Scientist: The target is a DUF1722 domain-containing protein from Planococcaceae, or possibly one domain of it: MDKKRKEKERLWRTSKYEVLAHSESTYRFIQQRVNEASYDEVARWIDEAKRIEPTTGAVTNAYEHMWGYFKKKATTEERRIVFEQLHRFQHGELVEHDLWKTLYELAERYEETYLLQSTLLVPFKR

The starting minibinder is: MRRFRRLLDDEDLTEEEKLENRLMNLVFDILKAKNPDKPMVEIVAEADKIMKELMRIFGGDDEDQ

A model of the two together, with the target as the first chain:
Amino acid sequence: MDKKRKEKERLWRTSKYEVLAHSESTYRFIQQRVNEASYDEVARWIDEAKRIEPTTGAVTNAYEHMWGYFKKKATTEERRIVFEQLHRFQHGELVEHDLWKTLYELAERYEETYLLQSTLLVPFKR
Amino acid sequence: MRRFRRLLDDEDLTEEEKLENRLMNLVFDILKAKNPDKPMVEIVAEADKIMKELMRIFGGDDEDQ
């Protein structure tokens, strides 16, 4: 009966950080309505959000939210690297791909399965 | 687990931030009800404009007025 609902929940769970990296406002719209929306509506909303050009601020916001999964586990050196990468990104020395790679390495090291399923991090899987 | 930070989690928000979130959701609902065929990104863009005006009226504009 509810295979489509489970597929919708997985779709949103795995896509939400990518949507957030494009726009916090679209993330909020979808998050508040995902339970009542159809799978097709959620898929369409995700596609619409991904067409919005990411800004430095939106990428920073998504990166910091995902970093939150590690902040109590990470070493001092890992924290320094994470924020050095963010600083470099904000100054045009890195691109967002470099930020997602850094988060992937932490997610793999600390076995953060929830983040490893994110569409932002899946491309780094071996 | 209890201190695990979640996106848009009300537990870590001030009362003002909670009110702002509730207002934004009401604006979304109104715009969607009035424009059921409008693309989501257009609804969100208009909601952002309305929220900026509401925050200017209620919170005072800390920027150049």

Every structure and binding outcome here is a computed prediction, with no experiment behind it.

What happens with p.Arg3Tyr and p.Met40Leu together?

Colleague: That candidate is far less likely to bind, by the model, which finds no reliable placement for it. In the starting binder, Arg3 has no consistent partner, while Met40 on the second helix lies against the target's Thr26, Phe29, Trp45 and Glu48 and makes a backbone hydrogen bond to Glu48. Shorter, branched leucine may fit that site poorly, but the two mutations can't be judged separately.

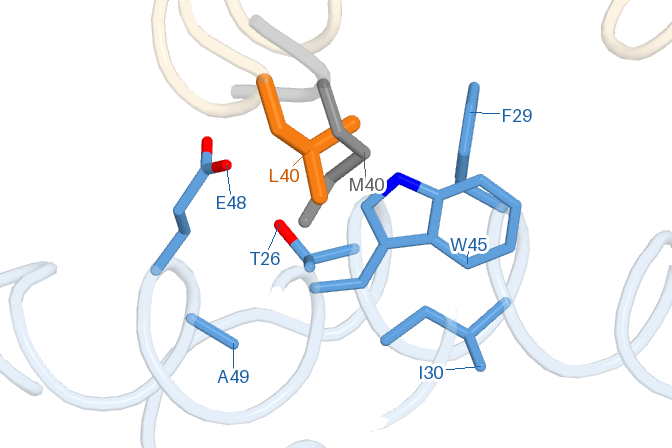
The p.Met40Leu site with target Thr26, Phe29, Trp45 and Glu48, showing the old side chain in gray, the new one in orange and target residues in blue. These views use one predicted model apiece and draw its polar contacts as dashes; the text follows the consensus of the predictions, so the two can differ.

Scientist: What about p.Pro39Ser, in the loop before that helix?

Colleague: Predicted binding is essentially unchanged, so the starting design remains the running best. Proline and serine both just graze the target's Glu48, suggesting that the ring contributes little here. Elsewhere, the binder's Lys32 moves near the target's Arg33, another positive charge.

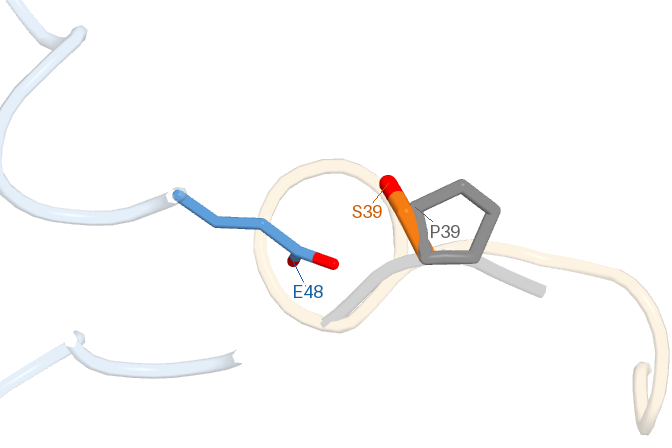
The p.Pro39Ser mutation with target Glu48.

Scientist: And p.Met24Phe with p.Asn25Gly, on the first helix?

Colleague: The pair is predicted to weaken binding. Phe24 keeps methionine's contact with the target's Ser25 and reaches its Phe29 too. But Asn25 rests against target Gln32 and makes a backbone hydrogen bond to Arg33, whereas glycine only brushes Arg33. The binder repositions, and its Phe28 loses Arg33. Glycine could cost both contacts and helix stability, though neither mutation is isolated.

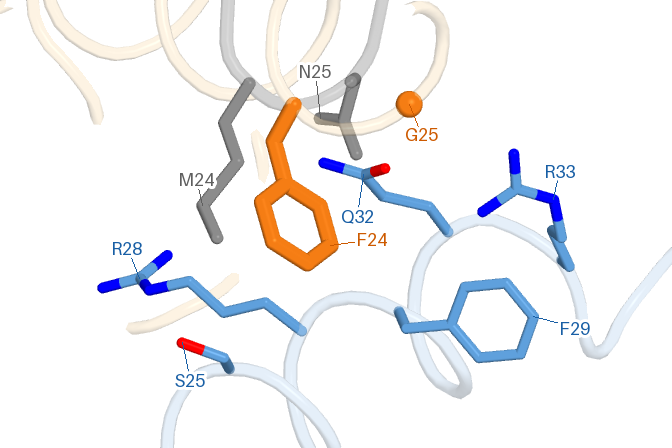
The p.Met24Phe and p.Asn25Gly mutations with target Ser25, Phe29, Gln32 and Arg33.

Scientist: How does p.Arg3Ile fare?

Colleague: It is about as likely to bind as the running best, by the model. Neither side chain engages the target consistently from this loop, so the positive charge seems dispensable. The binder's Met24 loses touch with target Ser25 at no apparent cost.

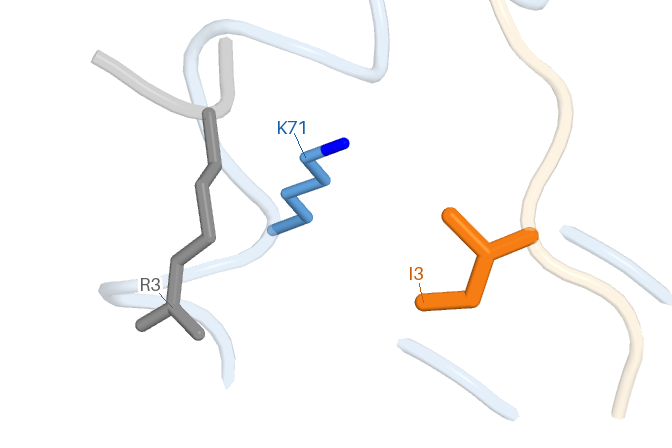
The p.Arg3Ile mutation with target Lys71, the old binder laid onto the new pose.

Scientist: What does adding a hydroxyl with p.Phe28Tyr do?

Colleague: It leaves predicted binding about level. The binder's Phe28 lies against target Arg28, Phe29 and Arg33, and tyrosine keeps only Phe29. The binder's Met24 and Asn25 lose their contacts, while its Asn21 and Asp48 settle against target Gln32 and Ser25, respectively. Those changes may balance out, with the aromatic pairing preserved.

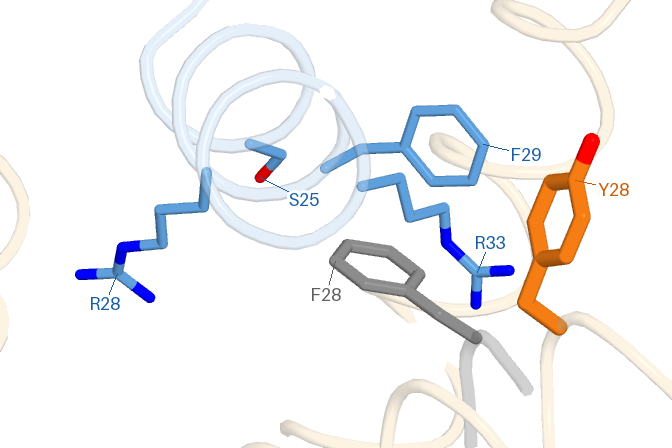
The p.Phe28Tyr mutation with target Ser25, Arg28, Phe29 and Arg33.

Scientist: And p.Arg5Val, near the N-terminus?

Colleague: The model sees no real difference in binding. The binder's Arg5 only skims target His65, and valine has no lasting partner, so there is probably little to lose in this arrangement.

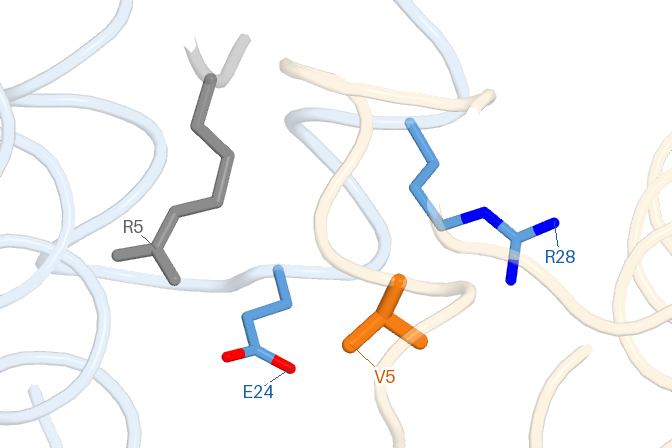
The p.Arg5Val mutation with target Glu24 and Arg28, the old binder laid onto the new pose.

Scientist: What comes of p.Met24Asp?

Colleague: This candidate is predicted to bind more weakly. Methionine's contact with target Ser25 disappears, and aspartate only grazes target Arg28, forming no salt bridge despite the opposite charge. The binder's Arg5 does gain one with target Glu24. I infer that a short, charged side chain is a poor substitute for nonpolar surface at binder position 24.

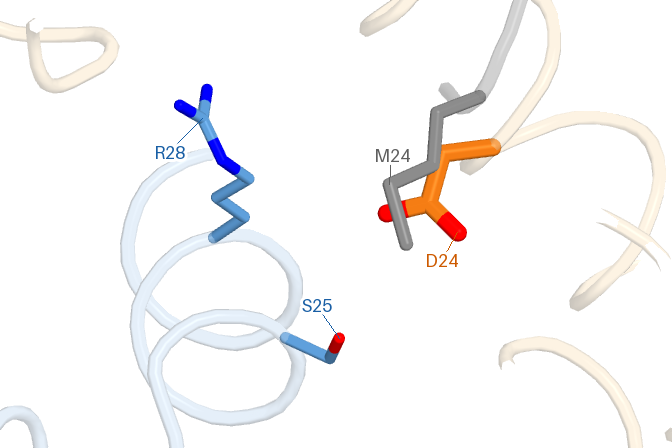
The p.Met24Asp mutation with target Ser25 and Arg28.

Scientist: How about p.Ile43Phe, on the second helix?

Colleague: The model makes it much less likely to bind and cannot settle on a bound arrangement. Ile43 has only a glancing contact with target Phe29, so lost contact hardly explains that. A bulky ring might crowd the interface or the binder's own helices, but that is conjecture.

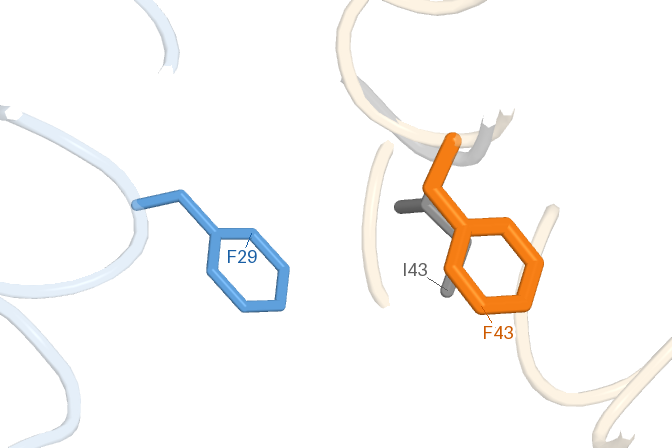
The p.Ile43Phe mutation with target Phe29.

Scientist: And next door, p.Val44Asn?

Colleague: Weaker binding is predicted. Valine nestles against the target's Ser25, Thr26 and Phe29. Asparagine still touches Ser25 and Phe29, and hydrogen-bonds to Ser25's side chain and backbone, but gives up Thr26. The binder's Met24 and Asn25 lose their contacts too. The new bonds may not repay the cost of taking an amide out of water and losing valine's nonpolar fit.

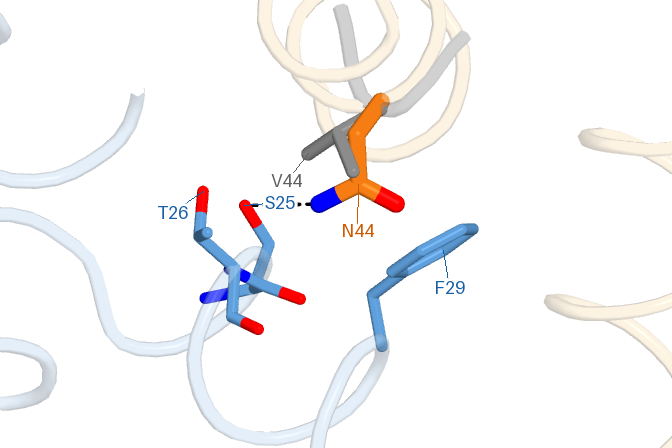
The p.Val44Asn mutation with target Ser25, Thr26 and Phe29.

Scientist: What does p.Leu7Met do in the N-terminal loop?

Colleague: It has no appreciable effect on predicted binding. Leucine lies against target Tyr17 and His65, while methionine finds no regular partner and the binder sits differently. Those leucine contacts therefore seem dispensable.

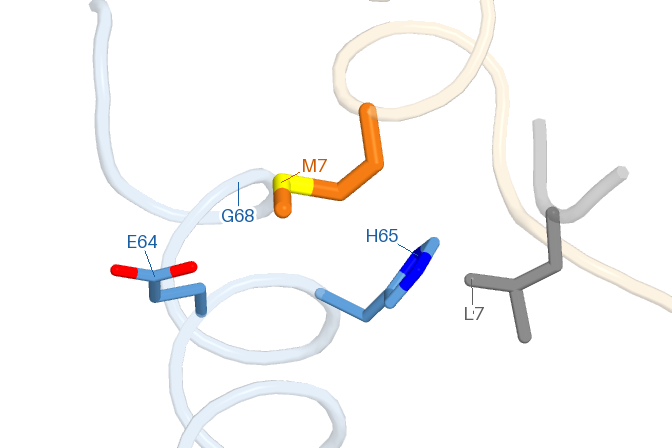
The p.Leu7Met mutation with target Glu64, His65 and Gly68, the old binder laid onto the new pose.

Scientist: What about p.Met24Leu?

Colleague: It is predicted to strengthen binding, and becomes the running best. Where methionine touches target Ser25, leucine leans on target Arg28. Arginine has a hydrocarbon stem that can support a nonpolar neighbor, which may explain why leucine suits this spot better than aspartate. The gain comes even though the binder's Lys32 approaches the like-charged target Arg33.

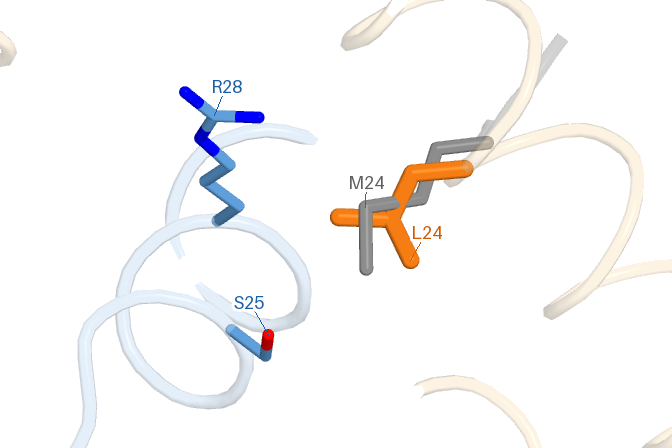
The p.Met24Leu mutation with target Ser25 and Arg28.

Scientist: With Leu24 in place, how does p.Val44Ala fare?

Colleague: It is predicted to bind far more weakly. Alanine keeps target Ser25 and Thr26 but no longer reaches Phe29, although the binder's Phe4 picks up target His65. Taken with asparagine, this suggests that the position needs both nonpolar character and enough bulk to fill the space.

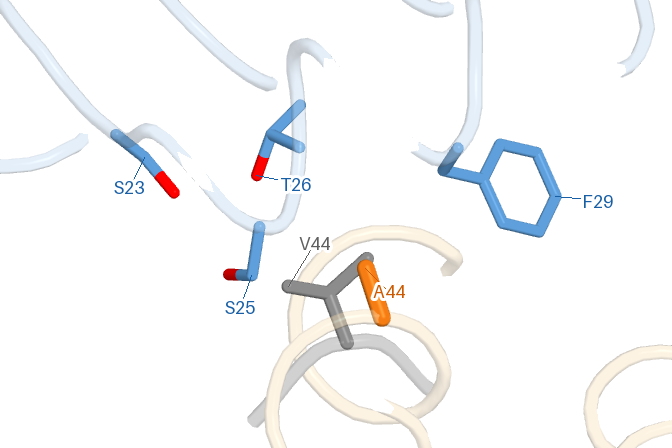
The p.Val44Ala mutation with target Ser25, Thr26 and Phe29.

Scientist: And p.Phe28Val?

Colleague: Binding becomes far less likely, by the model, and no dependable complex emerges. In the running best, Phe28 touches target Ser25, Phe29 and Arg33. Since tyrosine is tolerated, a broad aromatic ring seems to matter. Valine has less reach and is also less suited to a helix.

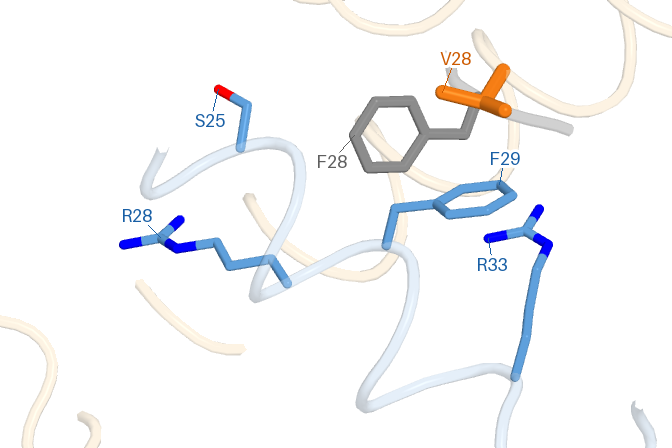
The p.Phe28Val mutation with target Ser25, Arg28, Phe29 and Arg33.

Scientist: What happens with p.Asp10Phe, in the N-terminal loop?

Colleague: The candidate is predicted to bind more tightly and takes over as the running best. Neither aspartate nor phenylalanine holds a contact with the target. The binder changes position, and its Leu8 leaves target Tyr27. The contacts don't explain the gain, though an altered loop shape is possible.

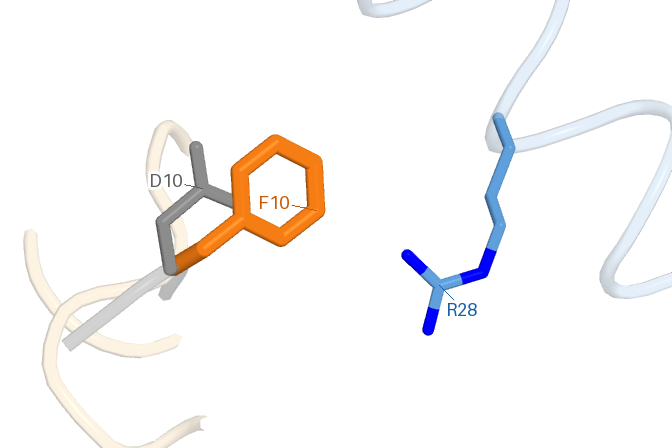
The p.Asp10Phe mutation with target Arg28.

Scientist: Building on Phe10 and Leu24, what about p.Asp29Trp?

Colleague: That is predicted to weaken binding greatly, leaving the model unsure where the binder sits. Asp29, on the first helix, forms a salt bridge with target Arg33. Tryptophan removes the charge and adds a large ring, and either change could be responsible.

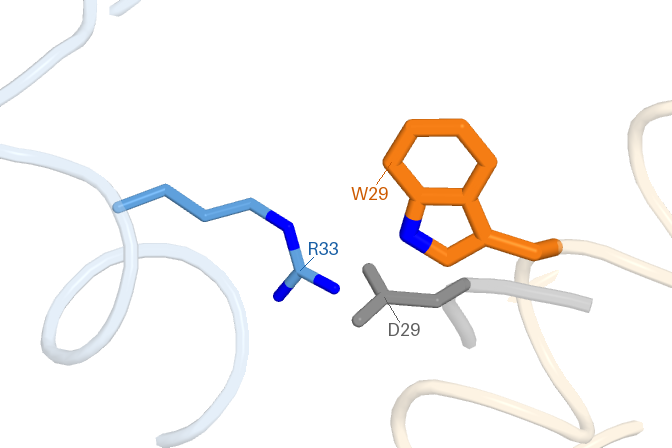
The p.Asp29Trp mutation with target Arg33.

Scientist: And p.Leu24Asp together with p.Met40Arg?

Colleague: By the model, this pair is much less likely to bind, with no trustworthy docking. It replaces the leucine against target Arg28 and the methionine among target Thr26, Phe29, Trp45 and Glu48. Arginine could in principle pair with Glu48, but would bring charge into largely nonpolar surroundings. Aspartate at binder position 24 is already unfavorable alone, so arginine's share is uncertain.

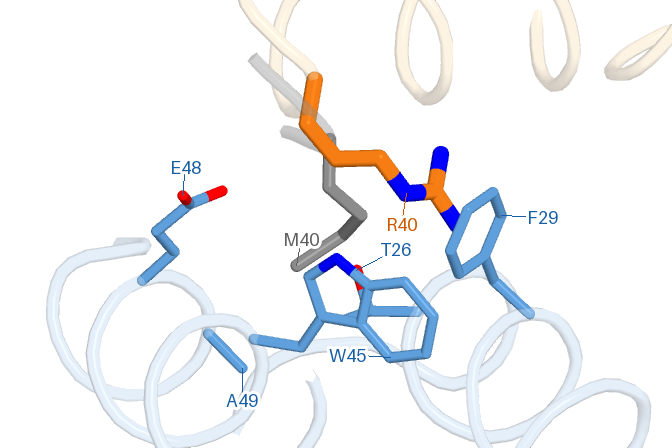
The p.Met40Arg mutation with target Thr26, Phe29, Trp45 and Glu48, the variant laid onto the earlier design's pose.

Scientist: How do p.Leu7Pro and p.Pro39Ser do together?

Colleague: Tighter binding is predicted, making this the running best. Beforehand, Leu7 lies against target Tyr17, Tyr69 and Tyr114, whereas Pro7 makes a backbone hydrogen bond to target Arg28. As the binder resettles, its Arg6 gains a backbone hydrogen bond to target His65 and its Leu8 meets target Tyr17 and Leu20, while its Asn21 loses a hydrogen bond to Arg28. Ser39, like the proline before it, just brushes target Glu48.

Scientist: Can you separate the two?

Colleague: Not firmly. Proline may restrain the loop in a useful shape, and p.Pro39Ser alone is neutral in the starting design, but p.Leu7Pro never appears by itself.

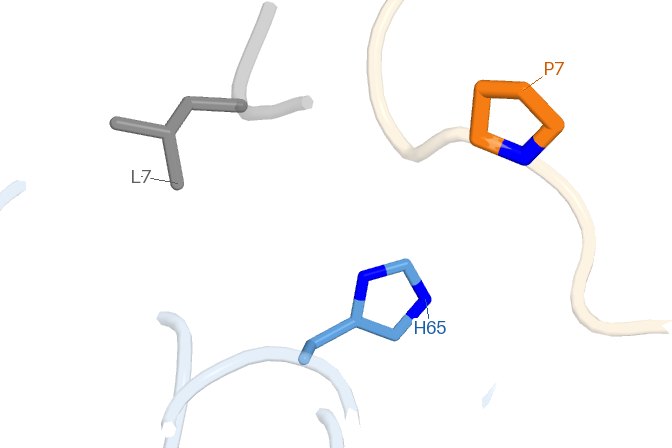
The p.Leu7Pro mutation with target His65, the old binder laid onto the new pose.

Scientist: With both carried forward, what does p.Arg5His do?

Colleague: Predicted binding stays much the same, and the running best keeps Arg5. That arginine now touches target Asn61 and forms a salt bridge with Glu64. Histidine instead lies against target Glu64 and His65 and hydrogen-bonds to His65, apparently an even trade.

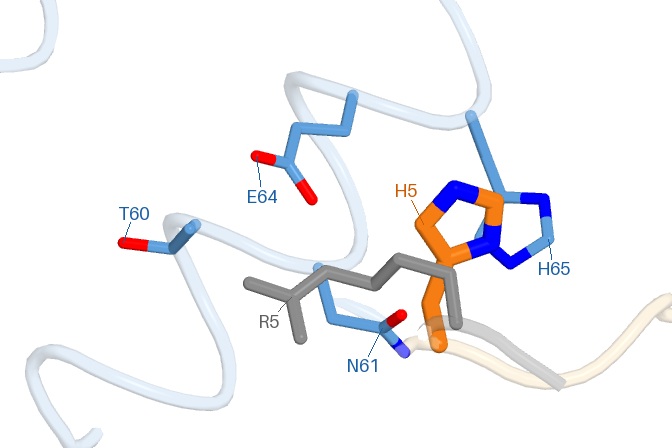
The p.Arg5His mutation with target Asn61, Glu64 and His65.

Scientist: Which design is best overall?

Colleague: The one carrying p.Leu7Pro, p.Asp10Phe, p.Met24Leu and p.Pro39Ser. It is predicted to bind far more tightly than the starting design, and the model is confident of its interface.

Its sequence is: MRRFRRPLDFEDLTEEEKLENRLLNLVFDILKAKNPDKSMVEIVAEADKIMKELMRIFGGDDEDQ

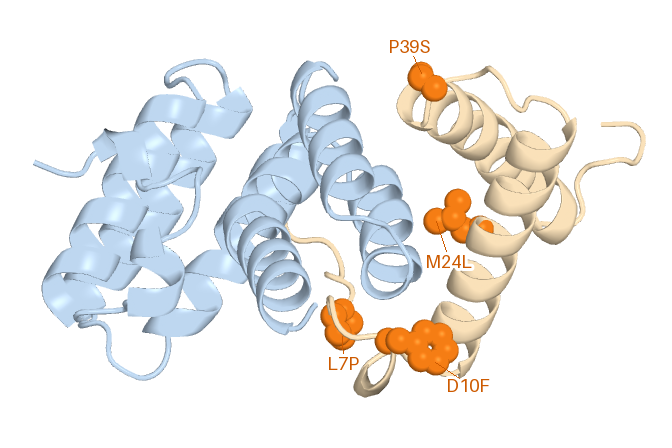
The whole final complex, with the target pale blue, the binder pale orange and side chains that differ from the start as orange spheres.

Scientist: So what does this target want from a binder?

Colleague: The predictions favor a nonpolar center around the target's Phe29. On the binder, that means an aromatic ring at 28, valine's compact bulk at 44, and probably methionine at 40, reaching toward target Trp45, although its replacements only appear alongside other mutations. The binder's Val41 extends this surface to target Glu48 and Ile52.

Around that center, they favor binder Leu24 against target Arg28, and Asp29 and Asn25 as polar partners for target Arg33, while binder Asp48 hydrogen-bonds to target Ser25. In the loop, the preferred design uses backbone hydrogen bonds to target Arg28 and His65 and sets Leu8 against target Tyr17, Leu20, Tyr27 and His65. Phe10 is favored for reasons that remain unclear, and binder positions 3, 5 and 39 show some tolerance.

The changes to avoid in the binder, going by the predictions, are a smaller or polar residue at 44, a small one in place of the ring at 28, aspartate at 24, a bulky ring at 43, and trading the salt bridge at 29 for tryptophan.